# Designing a minibinder for a Cuscuta expansin-like EG45 domain-containing protein

Target sequence: MAFARCIIFFMSFLFNFCSSHNANATLNGFSPAIATWYGPPDGHGTDTGACGYGNVSLPPYNSMVSAGNQALYKSGKGCGECYKVKCTENPICSRKSIKVYITDECPGACNNEPVWFDMGGRAFGYMGKPGQADAMRNLGRVKIWYKSVSC

Starting binder: MANKYDAENFSEEQLERLFSLMAEELKKILSKEKLKNLEDVIESWKDASKEAPDSHALGLLFKALRKNGVTEMTIKEFKAVKDAFFDVADEILK

Computed backbone of the complex, before any changes:
């Protein structure tokens, strides 16, 4: 039975093995999400975002911004929180993380996935290798890894 | 479905409590120089809440602050205002 496996999971020997299986694909504290982008291709995000921060091209945001679905936005409680994000599956991906601030809500269809970053176009482009920001944006929608970090 | 912190989800009496309590929290968080126009900030927040009742009340506060010259808040100040707002709003909406 599936629950018998879970009970065995808590034994010390199987705990280490089952802990790896129950990490839900968490690797070094990173978790999976979906990323898209909005606005102009090299845009800084929006000045009318739901967090009310205004011009996000200015410090501290410097255009490194994203809208978030409910898991990130948290009815406003997630505003201003920072995440490292990276893509790794496409050859265009730099595989290095960038840091983004949550500055807006991505409602509706963004909640069809557990975690969704709808990034400013500039920030999204930075997930690509140097010189490949436009090619990165042309992917449109990618799987990413994300991790909560200090701003 | 509206966000429970949208301005329209506070009654008139709850909004008056929200505005009053947050005025006191802002004095604790922001410098007197940044808040020299505090009465104008609160009035702008009231007006924005009437104009955009389906908008998040905290976002409307940040807009009111910018409209009244508070345009350079630090990360610590943004977080403190956010935290104070949710502490106050959650108590009001109980």
């Amino acid at each position: 039975m599936a629950f018998a496996r879970c009970i065995i999971f808590f034994m010390s020997f199987l705990f280490n093995f089952c802990s790896s299986h129950n990490a839900n694909a968490t690797l070094n504290g990173f978790s999976p999400a979906i990323a898209t982008w909005y606005g102009p291709p090299d845009g800084h995000g929006t000045d009318t975002g739901a967090c009310g921060y205004g011009n996000v091209s200015l410090p501290p945001y410097n255009s490194m911004v994203s809208a978030g679905n409910q898991a990130l936005y948290k009815s406003g409680k997630g505003c201003g929180e920072c995440y490292k994000v990276k893509c790794t599956e496409n050859p265009i991906c730099s595989r290095k993380s960038i840091k983004v601030y949550i500055t807006d809500e991505c409602p509706g269809a963004c909640n069809n996935e557990p975690v969704w970053f709808d990034m400013g176009g500039r920030a999204f482009g930075y997930m690509g290798k140097p010189g490949q920001a436009d090619a990165m944006r042309n992917l449109g929608r990618v799987k990413i890894w994300y991790k909560s970090v200090s701003c | 479905m509206a966000n429970k912190y949208d301005a329209e989800n506070f009654s008139e009496e709850q909004l008056e409590r929200l505005f009053s309590l947050m005025a006191e929290e802002l004095k604790k968080i922001l410098s007197k120089e940044k808040l020299k126009n505090l009465e104008d900030v609160i009035e702008s927040w009231k007006d924005a809440s009437k104009e955009a009742p389906d908008s998040h009340a905290l976002g409307l506060l940040f807009k009111a602050l910018r409209k009244n010259g508070v345009t350079e808040m630090t990360i610590k100040e943004f977080k403190a205002v956010k935290d104070a707002f949710f502490d106050v709003a959650d108590e009001i909406l109980k």

All structures and binding effects here come from computation, not measurement.

## Helix 3 and the target's G52–G54 loop

Q: In round 1, does Y5F+K63M+R66I hurt the binder's binding?

A: Yes, predicted binding falls sharply, and no reliable complex emerges. In the parent, the best design so far, loop residue Y5 rests against target S75. On helix 3, K63 grazes target G52, while R66 hydrogen-bonds to that glycine's backbone and touches target G54. Isoleucine cannot supply that bond, but any of the three mutations could be responsible.

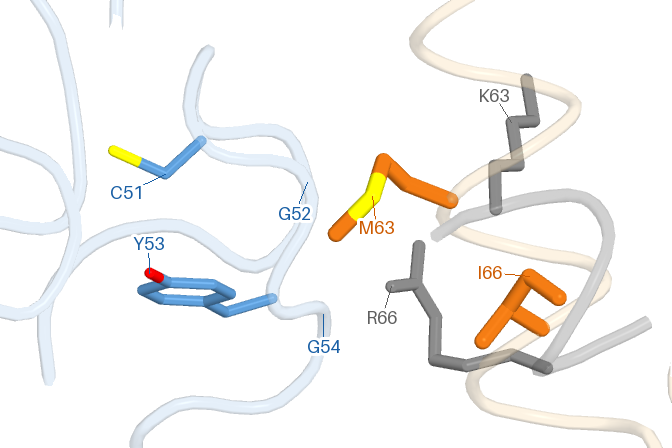
R66I and K63M overlaid on the parent's pose near target G52 and G54, with old side chains gray, new ones orange and target residues blue. Dashes in these pictures mark polar contacts in a single prediction; the text follows the consensus of the predictions, so the two can differ.

Q: Is round 2's G59S+F62I+T71P deleterious to binding?

A: Yes, strongly so in the prediction, which leaves the binder's placement uncertain. On helix 3, G59 skims target A50, C51 and G52, and F62 lies against target G52 and Y53. Loop residue T71 has no lasting contact. Serine may crowd a close approach and isoleucine may fit poorly, though neither is tested alone.

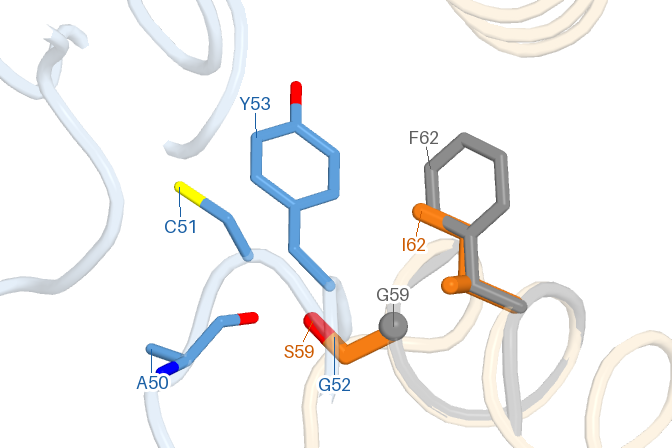
G59S and F62I overlaid on the parent's pose beside target A50 to Y53.

Q: In round 3, does R66L increase binding, decrease it or leave it unchanged?

A: Predicted binding is greatly decreased, with no dependable pose. This isolates position 66. Leucine is shorter than arginine, and its side chain cannot hydrogen-bond to the backbone of target G52, so this loop probably needs a long, polar partner.

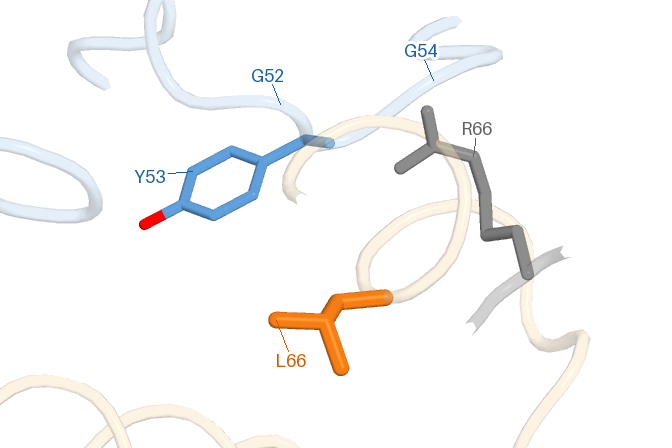
R66L overlaid on the parent's pose beside target G52, Y53 and G54.

## Helix 4 and its neighbours

Q: What's the verdict on round 4's H56K+F78W+F86Y?

A: Very unfavourable: predicted binding is much weaker and the docking is unresolved. Loop residue H56 hydrogen-bonds to the backbone of target S75. On helix 4, F78 meets target Y53, and F86 covers target G76 and K77. The larger rings may not fit, or lysine may miss the bond.

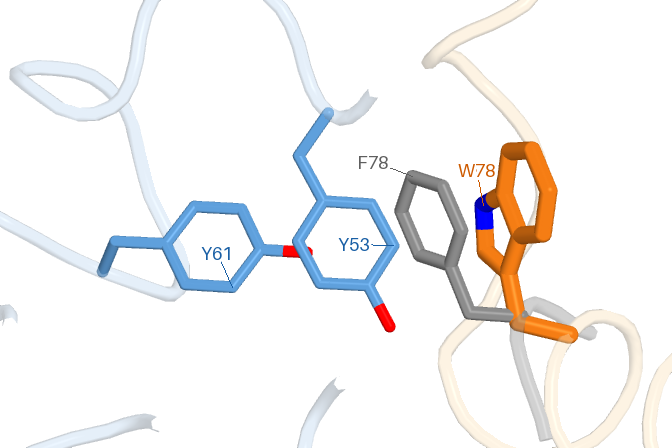
F78W overlaid on the parent's pose near target Y53 and Y61.

Q: Does L58Y, in round 5, undermine what the parent does well?

A: Yes, predicted binding is weaker, and the binder finds no convincing position. L58, on helix 3, has no regular target contact to lose, so the contacts do not explain this result.

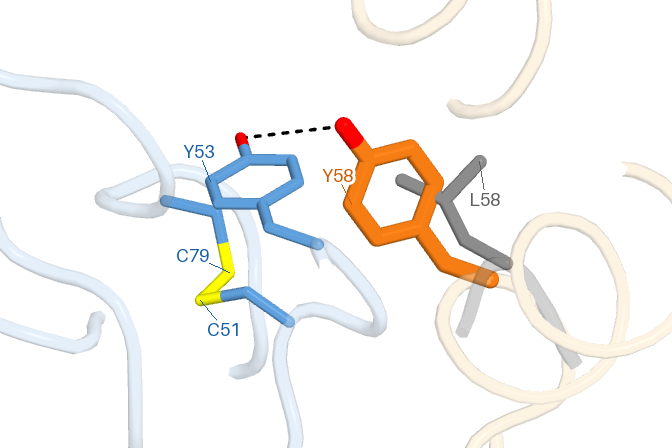
L58Y with target C51, Y53 and C79.

Q: If we swap in R66A+K82F+F86L for round 6, does the binder hold on any differently?

A: Yes, it is predicted to lose much of its hold, with no trustworthy pose. K82, on helix 4, hydrogen-bonds to the backbones of target K77 and C79 and forms a salt bridge with target E81. Phenylalanine can do none of this. R66's bonding group and F86's ring also go, so the blame cannot be apportioned.

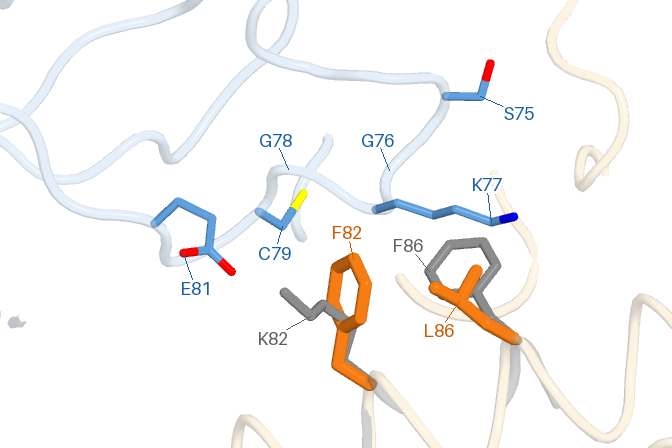
K82F and F86L overlaid on the parent's pose along target S75 to C79 and E81.

Q: Does N3M hurt binding in round 7?

A: Yes, severely in the prediction, and the complex becomes uncertain. N3 sits in the binder's N-terminal loop against target S75. A small polar residue may suit this spot better than methionine, but that one contact hardly explains so large a loss.

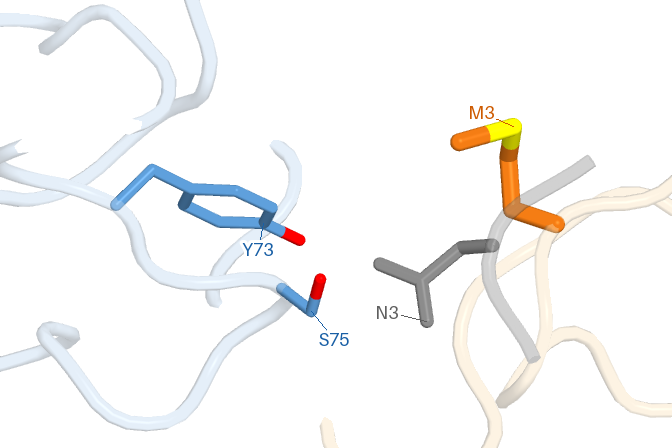
N3M near target Y73 and S75.

Q: Is round 8's D90W deleterious to binding?

A: Yes, it is predicted to be highly deleterious, with no settled pose. D90, on helix 4, forms a salt bridge with target K77. Tryptophan replaces the negative charge with a bulky ring, which suggests that this charge pairing matters. The parent is still the starting design.

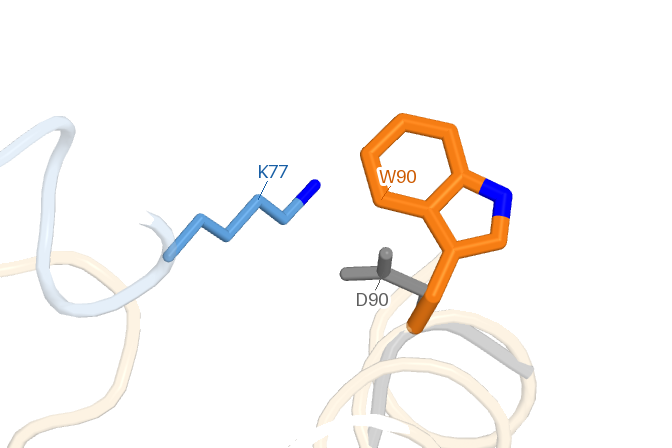
D90W overlaid on the parent's pose beside target K77.

## Around target Y73, S75 and the flanking loops

Q: In round 9, is binding increased, decreased or unchanged by A2S+H56N+F62M?

A: Predicted binding is increased, and this variant becomes the parent. N56 keeps histidine's hydrogen bond to the backbone of target S75 and adds one to target Y73, as an amide able to both donate and accept can do. M62 takes over phenylalanine's contacts with target G52 and Y53. S2 brushes target Q70 and S75, where alanine made no steady contact.

Elsewhere, binder R66 gains contact with target Y53, and binder N3 loses target S75. The added bond is a plausible reason for the gain, but the three mutations share the credit.

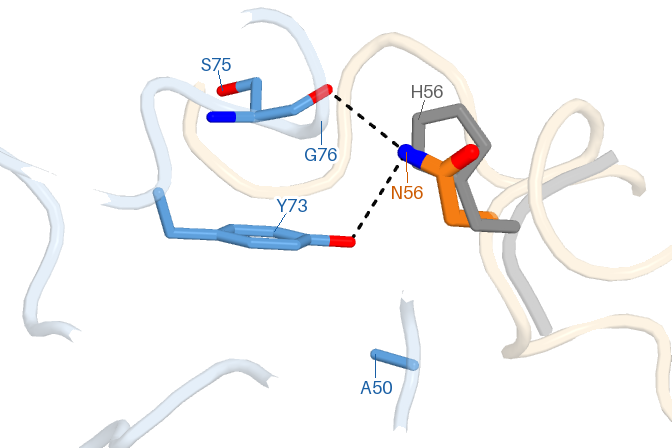
H56N with target A50, Y73, S75 and G76.

Q: What's the verdict on L58V+R66Y+F78I in round 10?

A: Very unfavourable, with far weaker predicted binding and a different pose. Y66 lies against target D47, T48 and G54, without arginine's bond to target G52 or its contact with target Y53. Position 58 trades a faint contact with target G76 for faint ones with target Y73 and S75, while I78 still meets target Y53. Losing arginine is the likeliest cause, given round 3.

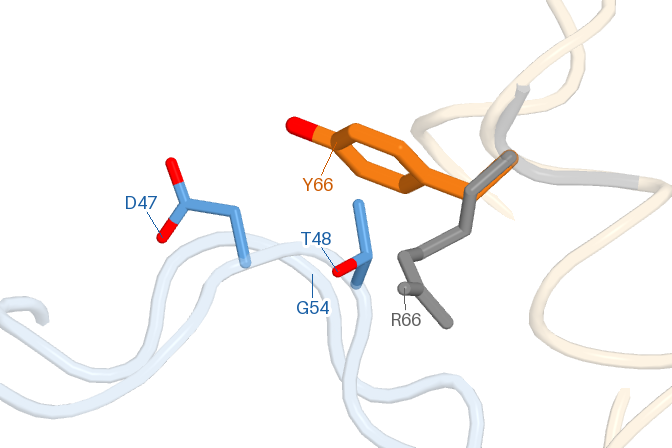
R66Y near target D47, T48 and G54, with the parent overlaid on the new pose.

Q: Does round 11's L58I+K82D+F86Q undermine the parent's interface?

A: Yes, predicted binding drops steeply, and no clear pose remains. Aspartate cannot make K82's backbone bonds and would be expected to repel target E81. Glutamine removes the ring covering target G76 and K77, while L58 has only a marginal contact at stake. Charge reversal is a reasonable suspect, though it is not isolated.

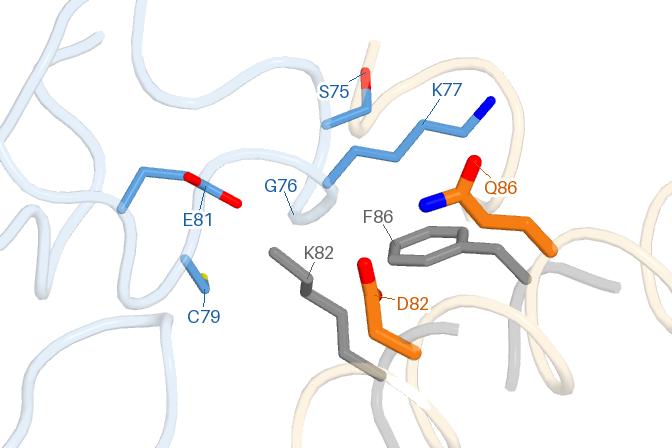
K82D and F86Q overlaid on the parent's pose near target K77, C79 and E81.

Q: If we swap in N56S for round 12, does the binder's hold change?

A: Yes, the predicted hold is far weaker and the placement unreliable. Serine is polar too, but probably too short to bond with target Y73 and S75 as asparagine does. Even the original histidine reaches the backbone of target S75.

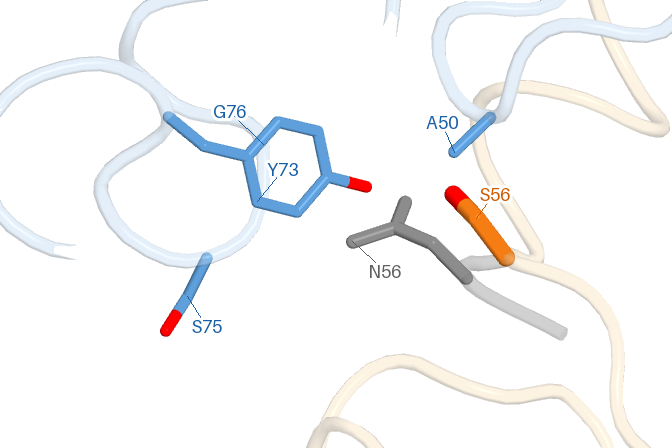
N56S with target A50, Y73, S75 and G76.

## Around target Y53

Q: In round 13, does L58Y hurt binding?

A: No, it helps greatly in the prediction and is carried forward. Leucine only grazes target G76, whereas tyrosine hydrogen-bonds to target Y53 and nestles against both that ring and target C79. The same mutation weakens predicted binding in round 5. The parents differ only by A2S+H56N+F62M, so something in that set presumably makes room for the ring or steadies the pose it needs.

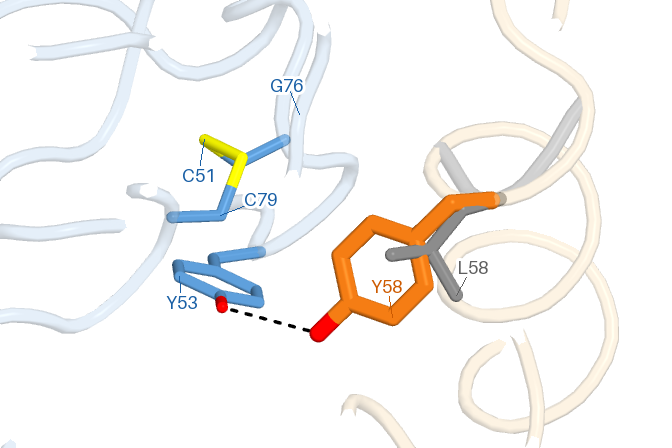
L58Y with target C51, Y53, G76 and C79.

Q: Is round 14's S2A+M62F+F78A deleterious to binding?

A: Yes, markedly, according to the prediction. A2 brushes target S75, where S2 has no steady contact in this parent, and F62 keeps methionine's contacts with target G52 and Y53. However, A78 no longer reaches target Y53. Binder Y58 also stops packing against that ring, and binder K82 against target C79. Alanine may leave a gap, or F62 may crowd Y58, which would also fit round 5.

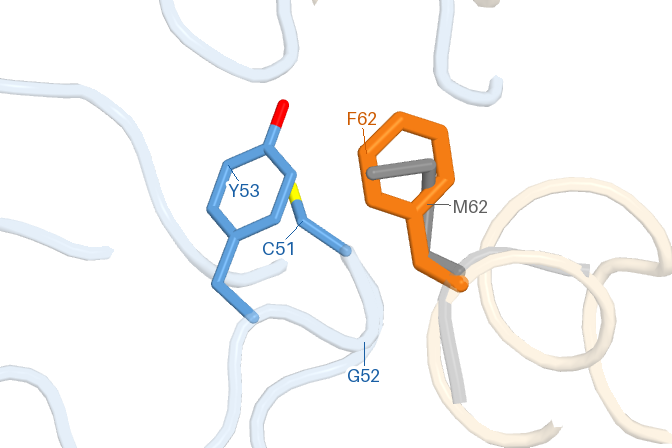
M62F beside target C51, G52 and Y53.

Q: In round 15, does F78I increase binding, decrease it or leave it unchanged?

A: Predicted binding is increased, and the mutation is kept. Isoleucine preserves the contact with target Y53 and adds target P60, which binder I75 now touches too. Its compact, branched shape seems to fit between these rings better than phenylalanine. Its presence in round 10's loss shows why a combined result cannot condemn each member.

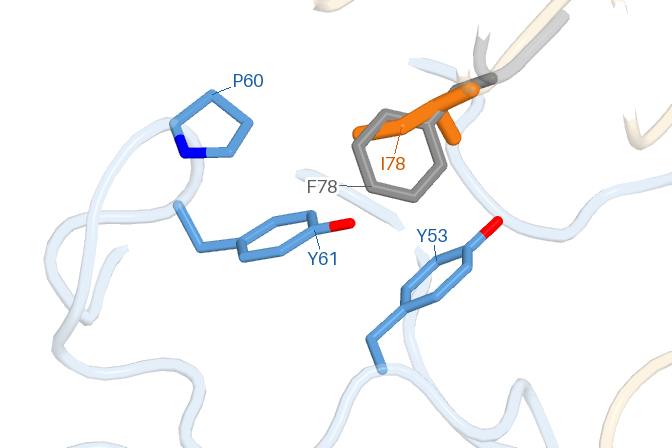
F78I with target Y53, P60 and Y61.

## What this target wants

The best design carries A2S+H56N+L58Y+F62M+F78I. It has a confidently modelled interface and is predicted to bind far better than the start.

Final binder: MSNKYDAENFSEEQLERLFSLMAEELKKILSKEKLKNLEDVIESWKDASKEAPDSNAYGLLMKALRKNGVTEMTIKEIKAVKDAFFDVADEILK

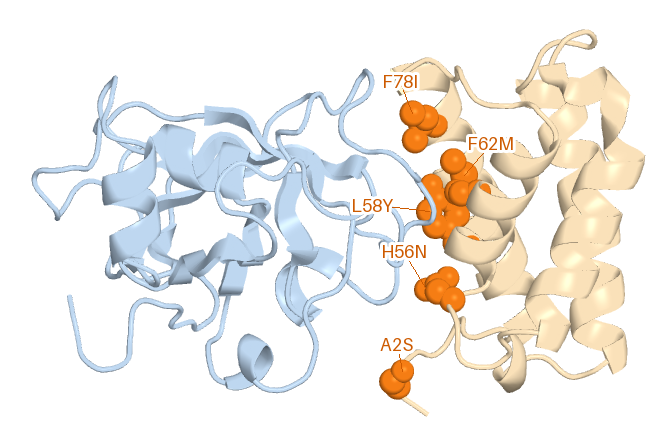
The final complex, with the target pale blue, the binder pale orange and side chains that differ from the start as orange spheres.

The predictions favor surrounding target Y53 with binder Y58, M62, R66 and I78, with I75 and I78 covering target P60. Position 78 suits a medium-sized hydrophobic side chain. Tyrosine pays off at 58 only in the background containing S2, N56 and M62.

They also favor polar side chains with the right reach and charge: R66 for the backbone of target G52, N56 for target Y73 and S75, K82 for target E81 and the nearby backbone, and D90 for target K77. Binder F86 covers target G76 and K77, and binder N3 and Y5 flank target S75, although K82, F86 and Y5 are never tested alone.

The changes to avoid, by these predictions, are hydrophobic replacements at binder positions 3, 66 and 90, and shortening N56 to serine. Evidence from combined mutations also argues against removing the positive charge at 82 or shrinking 78 to alanine.